# A minibinder for a kinesin light chain from sordariomyceta

The surface covered by this 63-residue minibinder was a largely helical face of a kinesin light chain from sordariomyceta, where nonpolar side chains lay among polar and charged ones. All structures and binding outcomes here were computed, and none came from an assay.

Target sequence: MKLGADYPSMLISMANLASTYRNQGRWKDAEELEVQVMETSKMKLGVDHPSTLTSMANLALTFSNQGRWKDAEELQVQVMETRKTKLGADHPDTLTSMANLASTYRNQGQCKDAKELQVQVMETSKTERERDVFNAQRARGAPASRGACGVQKTI

Starting binder: MLKEKLKKALRDYKEAKSPAAKKKNLAKAIKYYKEFPDDELIQPFDGDFVKLGDLIDVLEAAQ

Here is the predicted structure of the unmutated complex.
């Protein structure tokens, strides 16, 4: 990879172009740019930096749109776990990571893992104090037919 | 723009300091998101792209 001296400006331009490619459904073109943004961000800012984590999350979403669920999951787990440690489990950025990872699990048919993530969200938040009735209601409902796995086709 | 109103409501949700303010801003975002497909990609907090329906599901679960 050969980049000019203005790496921050180039990374911004590449991320914007990748977003345009995603909006057009051009997943491979978006991926090529997003890999470069991610690798450069890791080198310049470190793997735990918010910008690096965002680049990883966006690349993972591009992998998901290509049906590359395992590649997406790997990045999404890293992002989610790092944000849990740095920001907390209830932080909106952490919740966004959980939403993306749950979607990846559902698309892989891993509905138990997707549901487990949703349960973690509920139990980590105030819901554990004020939502005991809500949890009981969820337990009585058909767990695979409504929430994270409500759209799952049965065999 | 309705998409920008949705993004603003989500940003206000993120920046809200009280549970009541977060709840109010999430309710606003839910109202706006219904005008979009569930698989609409959005950049809600000026960071990650996420499918809108998936984000709303998790944010509701966190209430």
């Amino acid at each position: 990879m050969k980049l000019g001296a203005d790496y921050p400006s180039m990374l911004i331009s590449m991320a914007n172009l990748a977003s345009t490619y995603r909006n057009q459904g051009r997943w491979k073109d978006a991926e090529e740019l997003e890999v470069q943004v991610m690798e450069t961000s890791k080198m310049k800012l470190g793997v735990d930096h918010p910008s690096t984590l965002t680049s990883m999350a966006n690349l993972a979403l591009t992998f998901s749109n290509q049906g590359r669920w395992k590649d997406a999951e790997e990045l999404q787990v890293q992002v989610m776990e790092t944000r849990k440690t740095k920001l907390g489990a209830d932080h909106p950025d952490t919740l966004t990571s959980m939403a993306n990872l749950a979607s990846t699990y559902r698309n892989q048919g891993q509905c138990k893992d997707a549901k487990e993530l949703q349960v973690q969200v509920m139990e980590t938040s105030k819901t554990e104090r004020e939502r005991d009735v809500f949890n009981a209601q969820r337990a009585r409902g058909a767990p695979a037919s409504r929430g994270a796995c409500g759209v799952q086709k049965t065999i | 723009m309705l998409k920008e109103k949705l993004k603003k409501a989500l940003r206000d949700y993120k920046e809200a300091k009280s549970p009541a303010a977060k709840k109010k801003n999430l309710a606003k975002a839910i109202k706006y998101y219904k005008e979009f497909p569930d698989d609409e990609l959005i950049q809600p907090f000026d960071g990650d792209f996420v499918k809108l329906g998936d984000l709303i599901d998790v944010l509701e679960a966190a209430q």

Initially, the binder's first helix met target P92 and D93, a loop stretched across target N58, L61 and T96, and the third helix lay along target L95, A99 and V121. Each variant was built on the baseline, the best design up to that point. Mutated positions always refer to the binder.

## 1. Positions 45, 49 and 61

The first variant combined F to Y at position 45, F to W at position 49 and A to L at position 61. Binder F45 had touched target P92, F49 had lain against target S19, R22 and L61, and A61 had reached only target V121.

Of the two designs, the better predicted binder was the variant, which became the baseline. Y45 kept P92, while W49 lost R22 but retained backbone hydrogen bonds to target N58 and N100. The new leucine spread across target Q118, V121, M122 and F134. Greater nonpolar burial plausibly helped, though no mutation was isolated.

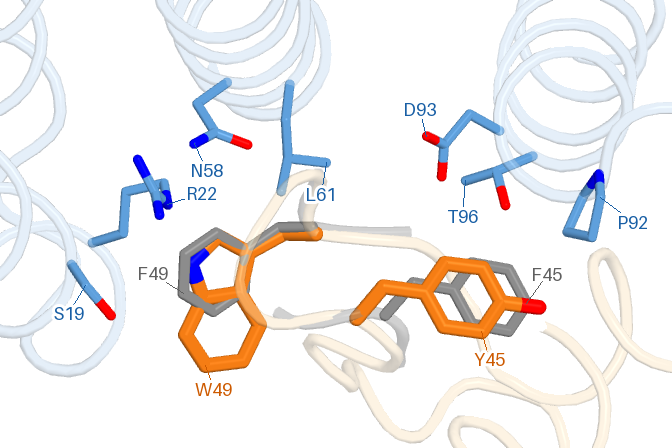
F to W at position 49 and F to Y at position 45 near target R22, L61 and P92, with old side chains gray, new ones orange and target residues blue. Here and below, any dashes link polar atoms that lie close in one sampled model; the text counts only contacts that most of the models share.

## 2. Positions 49, 59 and 61

Next came W to Y at position 49, L to F at position 59 and L to A at position 61. The original residues had contacted target S19 and L61, target L95, and the patch around target M122, respectively.

The model estimated that these mutations greatly diminished binding. It found no reliable placement for the binder, leaving their separate effects unknown.

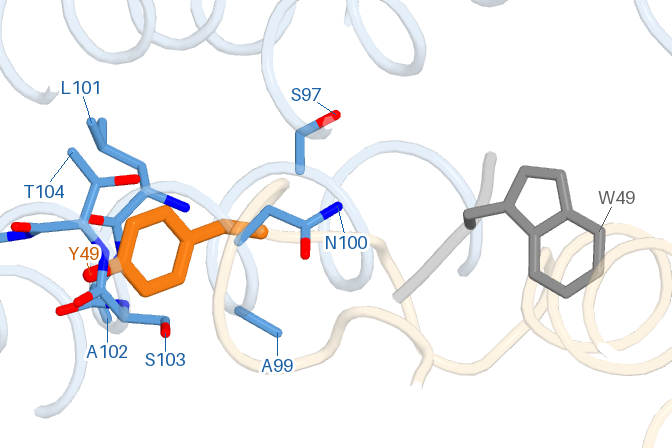
W to Y at position 49, overlaid on the earlier pose, with target N100, S103 and T104.

## 3. Position 45

The mutation Y to K at position 45 replaced a loop ring that rested on target P92.

Predicted affinity was sharply lowered relative to the baseline, and the binding geometry became uncertain. Aromatic rings stack well against proline, and a flexible, charged lysine probably could not substitute.

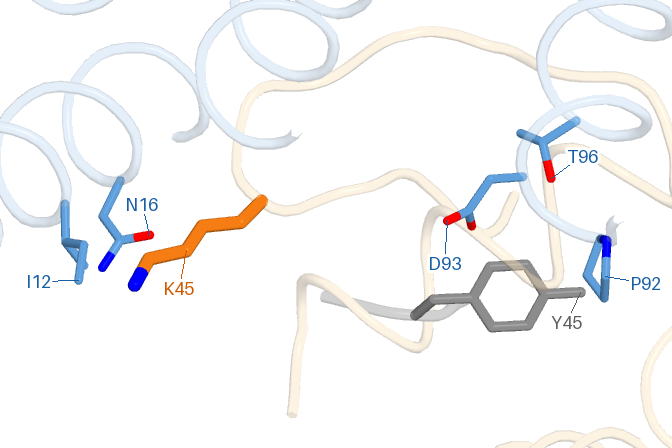
Y to K at position 45, overlaid on the earlier pose, with target P92, D93 and T96.

## 4. Positions 14, 41 and 49

This variant joined K to Y at position 14, L to P at position 41 and W to F at position 49. Binder K14 had formed a salt bridge with target D93, while L41 and W49 both touched target L61.

According to the model, the combination likely weakened binding severely, and no dependable complex emerged. Phenylalanine had served at position 49 originally, so the lost charge or a proline-constrained loop seemed likelier causes.

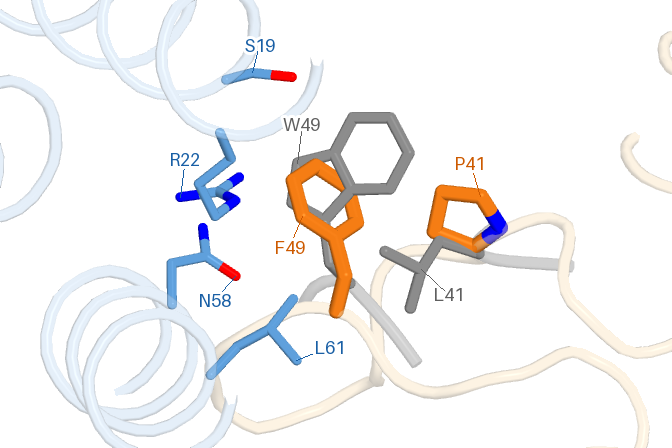
W to F at position 49 and L to P at position 41, overlaid on the earlier pose, with target R22 and L61.

## 5. Position 14

The mutation K to R at position 14 preserved the charge of a residue that touched target P92 and paired with D93.

The variant was predicted to bind less avidly than the baseline. Arginine kept both interactions, so the contacts did not explain the decline.

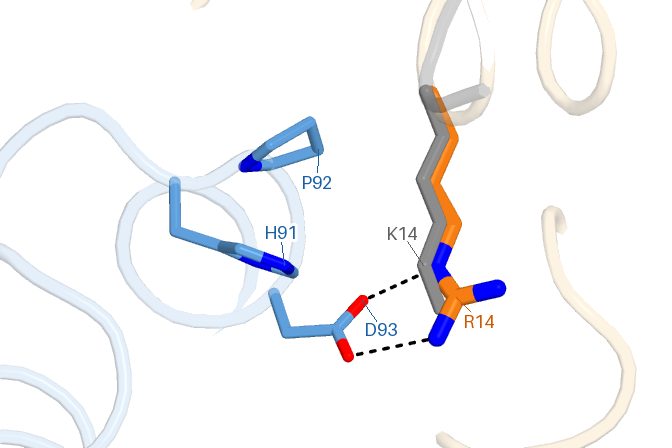
K to R at position 14, with target H91, P92 and D93.

## 6. Positions 48, 55 and 58

The mutations were D to E at position 48, L to Q at position 55 and V to S at position 58. Binder D48 had formed a salt bridge with target R83, L55 had covered target T96, and V58 had met target L95, A99 and V121.

Between baseline and variant, the baseline was by far the better predicted binder. The variant had no trustworthy pose. Making the helix's nonpolar face polar may have contributed, as may lengthening the acid.

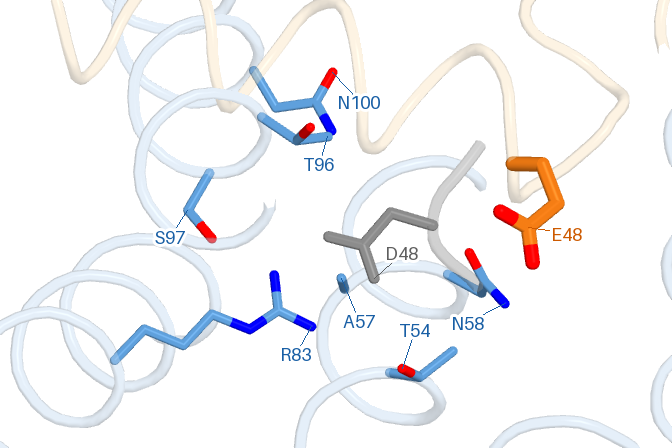
D to E at position 48, overlaid on the earlier pose, with target A57, R83 and T96.

## 7. Position 48

The mutation D to S at position 48 removed the acid that paired with target R83 and nestled against A57 and T96.

The model estimated a large loss of binding. Serine hydrogen-bonded to R83 but lost the other contacts, while binder D54 picked up target A99. A neutral hydroxyl was apparently a poor replacement for a well-fitted carboxylate.

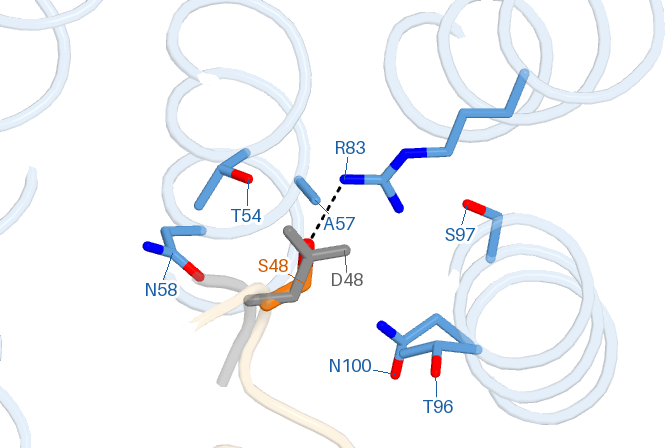
D to S at position 48, with target A57, R83 and T96.

## 8. Position 59

The mutation L to R at position 59 altered a third-helix residue that leaned on target L95.

Against the baseline, computed affinity fell steeply, and the binder could not be placed with confidence. A long, charged side chain presumably suited this leucine-to-leucine contact poorly.

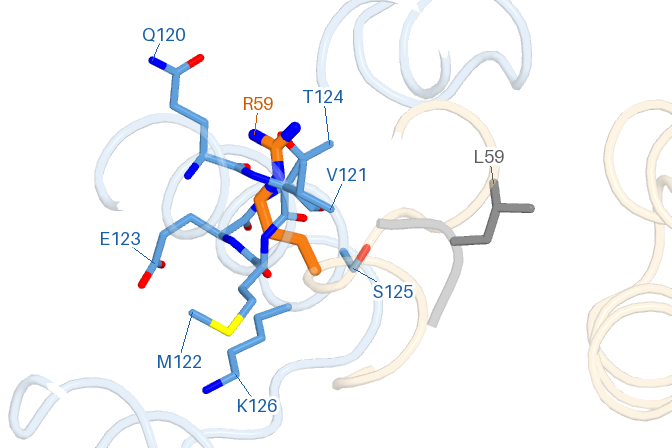
L to R at position 59, overlaid on the earlier pose, with target V121, M122 and S125.

## 9. Position 61

The mutation L to V at position 61 shortened the side chain spanning target Q118, V121, M122 and F134.

The model indicated that this likely diminished binding greatly. Valine kept only V121 and M122, and the binder shifted. Leucine's reach probably mattered, and valine is also less favorable in a helix.

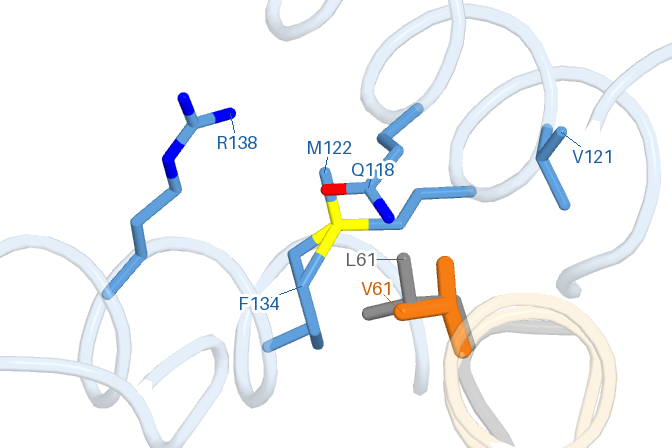
L to V at position 61, with target Q118, V121, M122 and F134.

## 10. Positions 13, 55 and 59

This variant carried Y to R at position 13, L to V at position 55 and L to Q at position 59. The old residues had touched target P92, T96 and L95, respectively.

It was predicted to bind far less avidly than the baseline, with no credible docked arrangement. Several neighboring nonpolar contacts changed together, so none could be singled out.

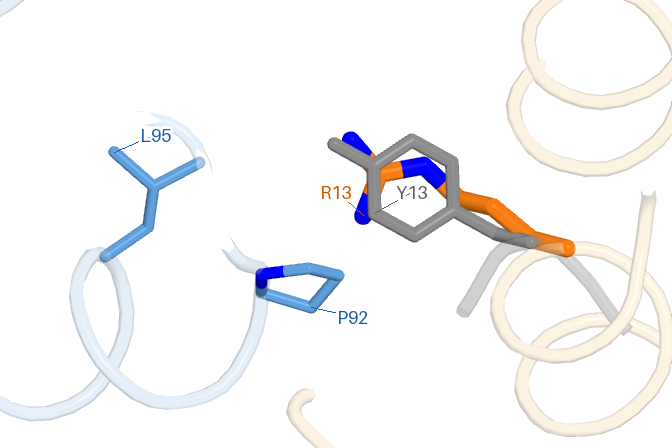
Y to R at position 13, overlaid on the earlier pose, with target P92 and L95.

## 11. Position 55

The mutation L to M at position 55 exchanged the hydrophobic side chain lying over target T96.

Of the pair, the baseline was the much stronger predicted binder, and the variant's pose was unresolved. Methionine is also nonpolar, which suggested that leucine's particular shape mattered.

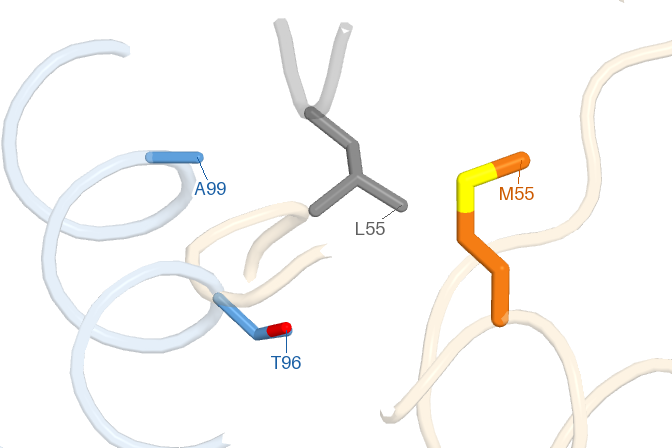
L to M at position 55, overlaid on the earlier pose, with target T96 and A99.

## 12. Positions 47, 53 and 59

Here G to H at position 47 accompanied G to E at position 53 and L to F at position 59. The backbone of binder G47 had hydrogen-bonded to target N58, G53 had made no consistent target contact, and L59 had met target L95.

The model estimated that binding was heavily reduced and gave no reliable complex. Glycine permits backbone angles that other residues resist, so loop strain was possible, but the change at position 59 could have sufficed.

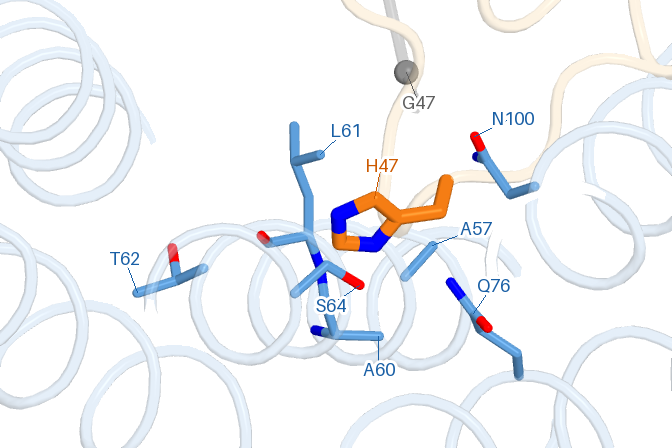
G to H at position 47, overlaid on the earlier pose, with target A57, L61 and N100.

## 13. Position 59

The mutation L to V at position 59 placed a smaller nonpolar residue at the contact with target L95.

Predicted affinity dropped far below the baseline's, and the binder's position was uncertain. Hydrophobicity alone was apparently insufficient, perhaps because valine lacked leucine's length and helical preference.

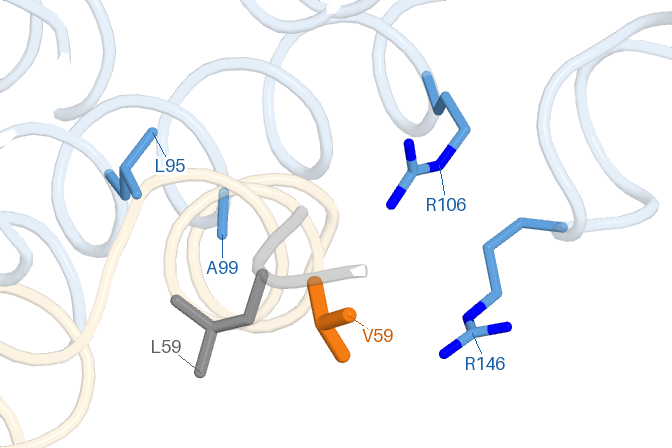
L to V at position 59, overlaid on the earlier pose, with target L95 and A99.

## 14. Positions 49, 54 and 61

The mutations were W to Y at position 49, D to N at position 54 and L to A at position 61. Binder W49 had touched target S19 and L61, D54 had hydrogen-bonded to target S103 and paired with R106, and binder L61 had covered the target's M122 patch.

By the model's account, this set likely impaired binding severely, with no convincing pose. Lost charge and reduced burial were both plausible causes. Variant 2 shared two of these mutations and fared similarly, so the asparagine could not be judged separately.

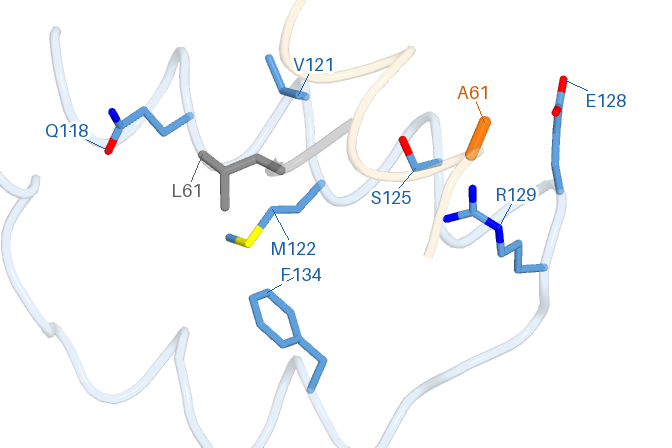
L to A at position 61, overlaid on the earlier pose, with target Q118, V121, M122 and F134.

## 15. Position 58

The mutation V to F at position 58 enlarged a residue that sat against target L95, A99 and V121.

The variant was predicted to bind more avidly than the baseline and replaced it. The ring gave up L95, kept A99 and V121, and reached target M98, A102, L117 and Q118. It probably filled a mostly nonpolar hollow between helices, outweighing the loss of binder D54's hydrogen bond to target S103.

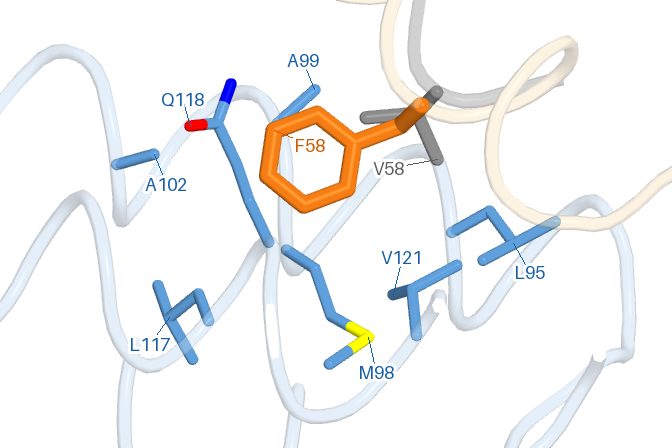
V to F at position 58, with target M98, A99, A102, L117, Q118 and V121.

## 16. Position 38

The mutation D to W at position 38 changed a loop residue that only grazed target R146.

The baseline, now carrying F58, was much the better predicted binder, and the variant had no dependable placement. So faint an original contact did not explain this, although the bulky ring may have disturbed the binder's loop.

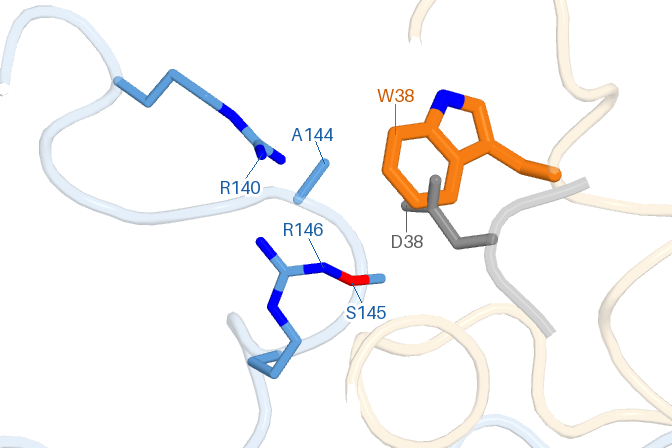
D to W at position 38, overlaid on the earlier pose, with target R140 and R146.

## 17. Position 59

The mutation L to Y at position 59 put an aromatic ring where leucine had met target L95.

The model estimated greatly diminished binding and could not settle on a pose. Arginine, valine and tyrosine had each fared poorly as single mutations here, suggesting a close requirement for leucine's size and shape.

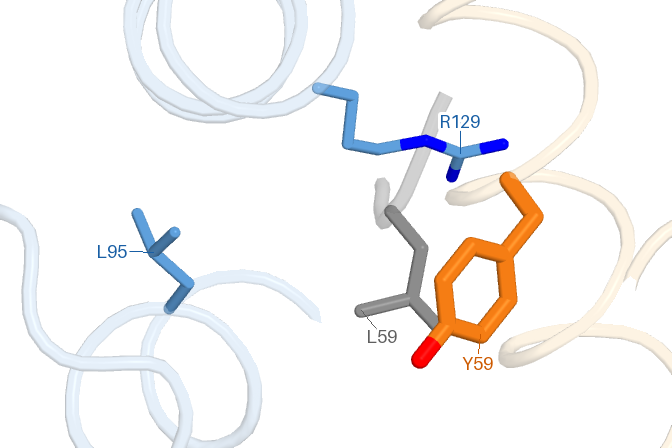
L to Y at position 59, with target L95 and R129.

## What the target wanted

The best design was variant 15, which added F58 to the Y45, W49 and L61 of variant 1. It was predicted to bind far better than the starting design, through a confidently modelled interface.

Final binder: MLKEKLKKALRDYKEAKSPAAKKKNLAKAIKYYKEFPDDELIQPYDGDWVKLGDLIDFLELAQ

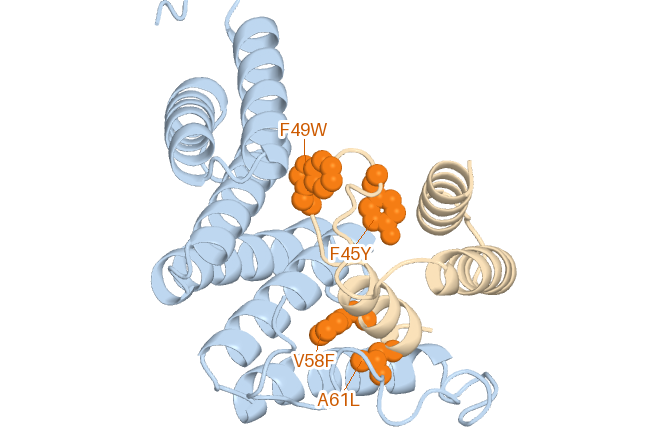
The whole final complex, with the target pale blue, the binder pale orange and side chains that differ from the start as orange spheres.

The predictions favored a closely fitted nonpolar face on the binder's third helix: phenylalanine at position 58 between target A99 and L117, and leucines at positions 55, 59 and 61 against target T96, L95 and M122, respectively. They also favored an aromatic ring at position 45 beside target P92, aspartate at 48 for target R83, and lysine at 14 for target D93.

Binder Y13, L41, G47, W49, V50 and D54 also contributed contacts, but none was changed alone, so the case for keeping them was less direct.

The predictions argued against charge at positions 45 and 59, shortening position 61, serine at 48 and tryptophan at 38. Even conservative swaps at positions 14 and 55 lowered predicted binding. Added bulk paid off on its own only at position 58, where the target appeared to have room for it.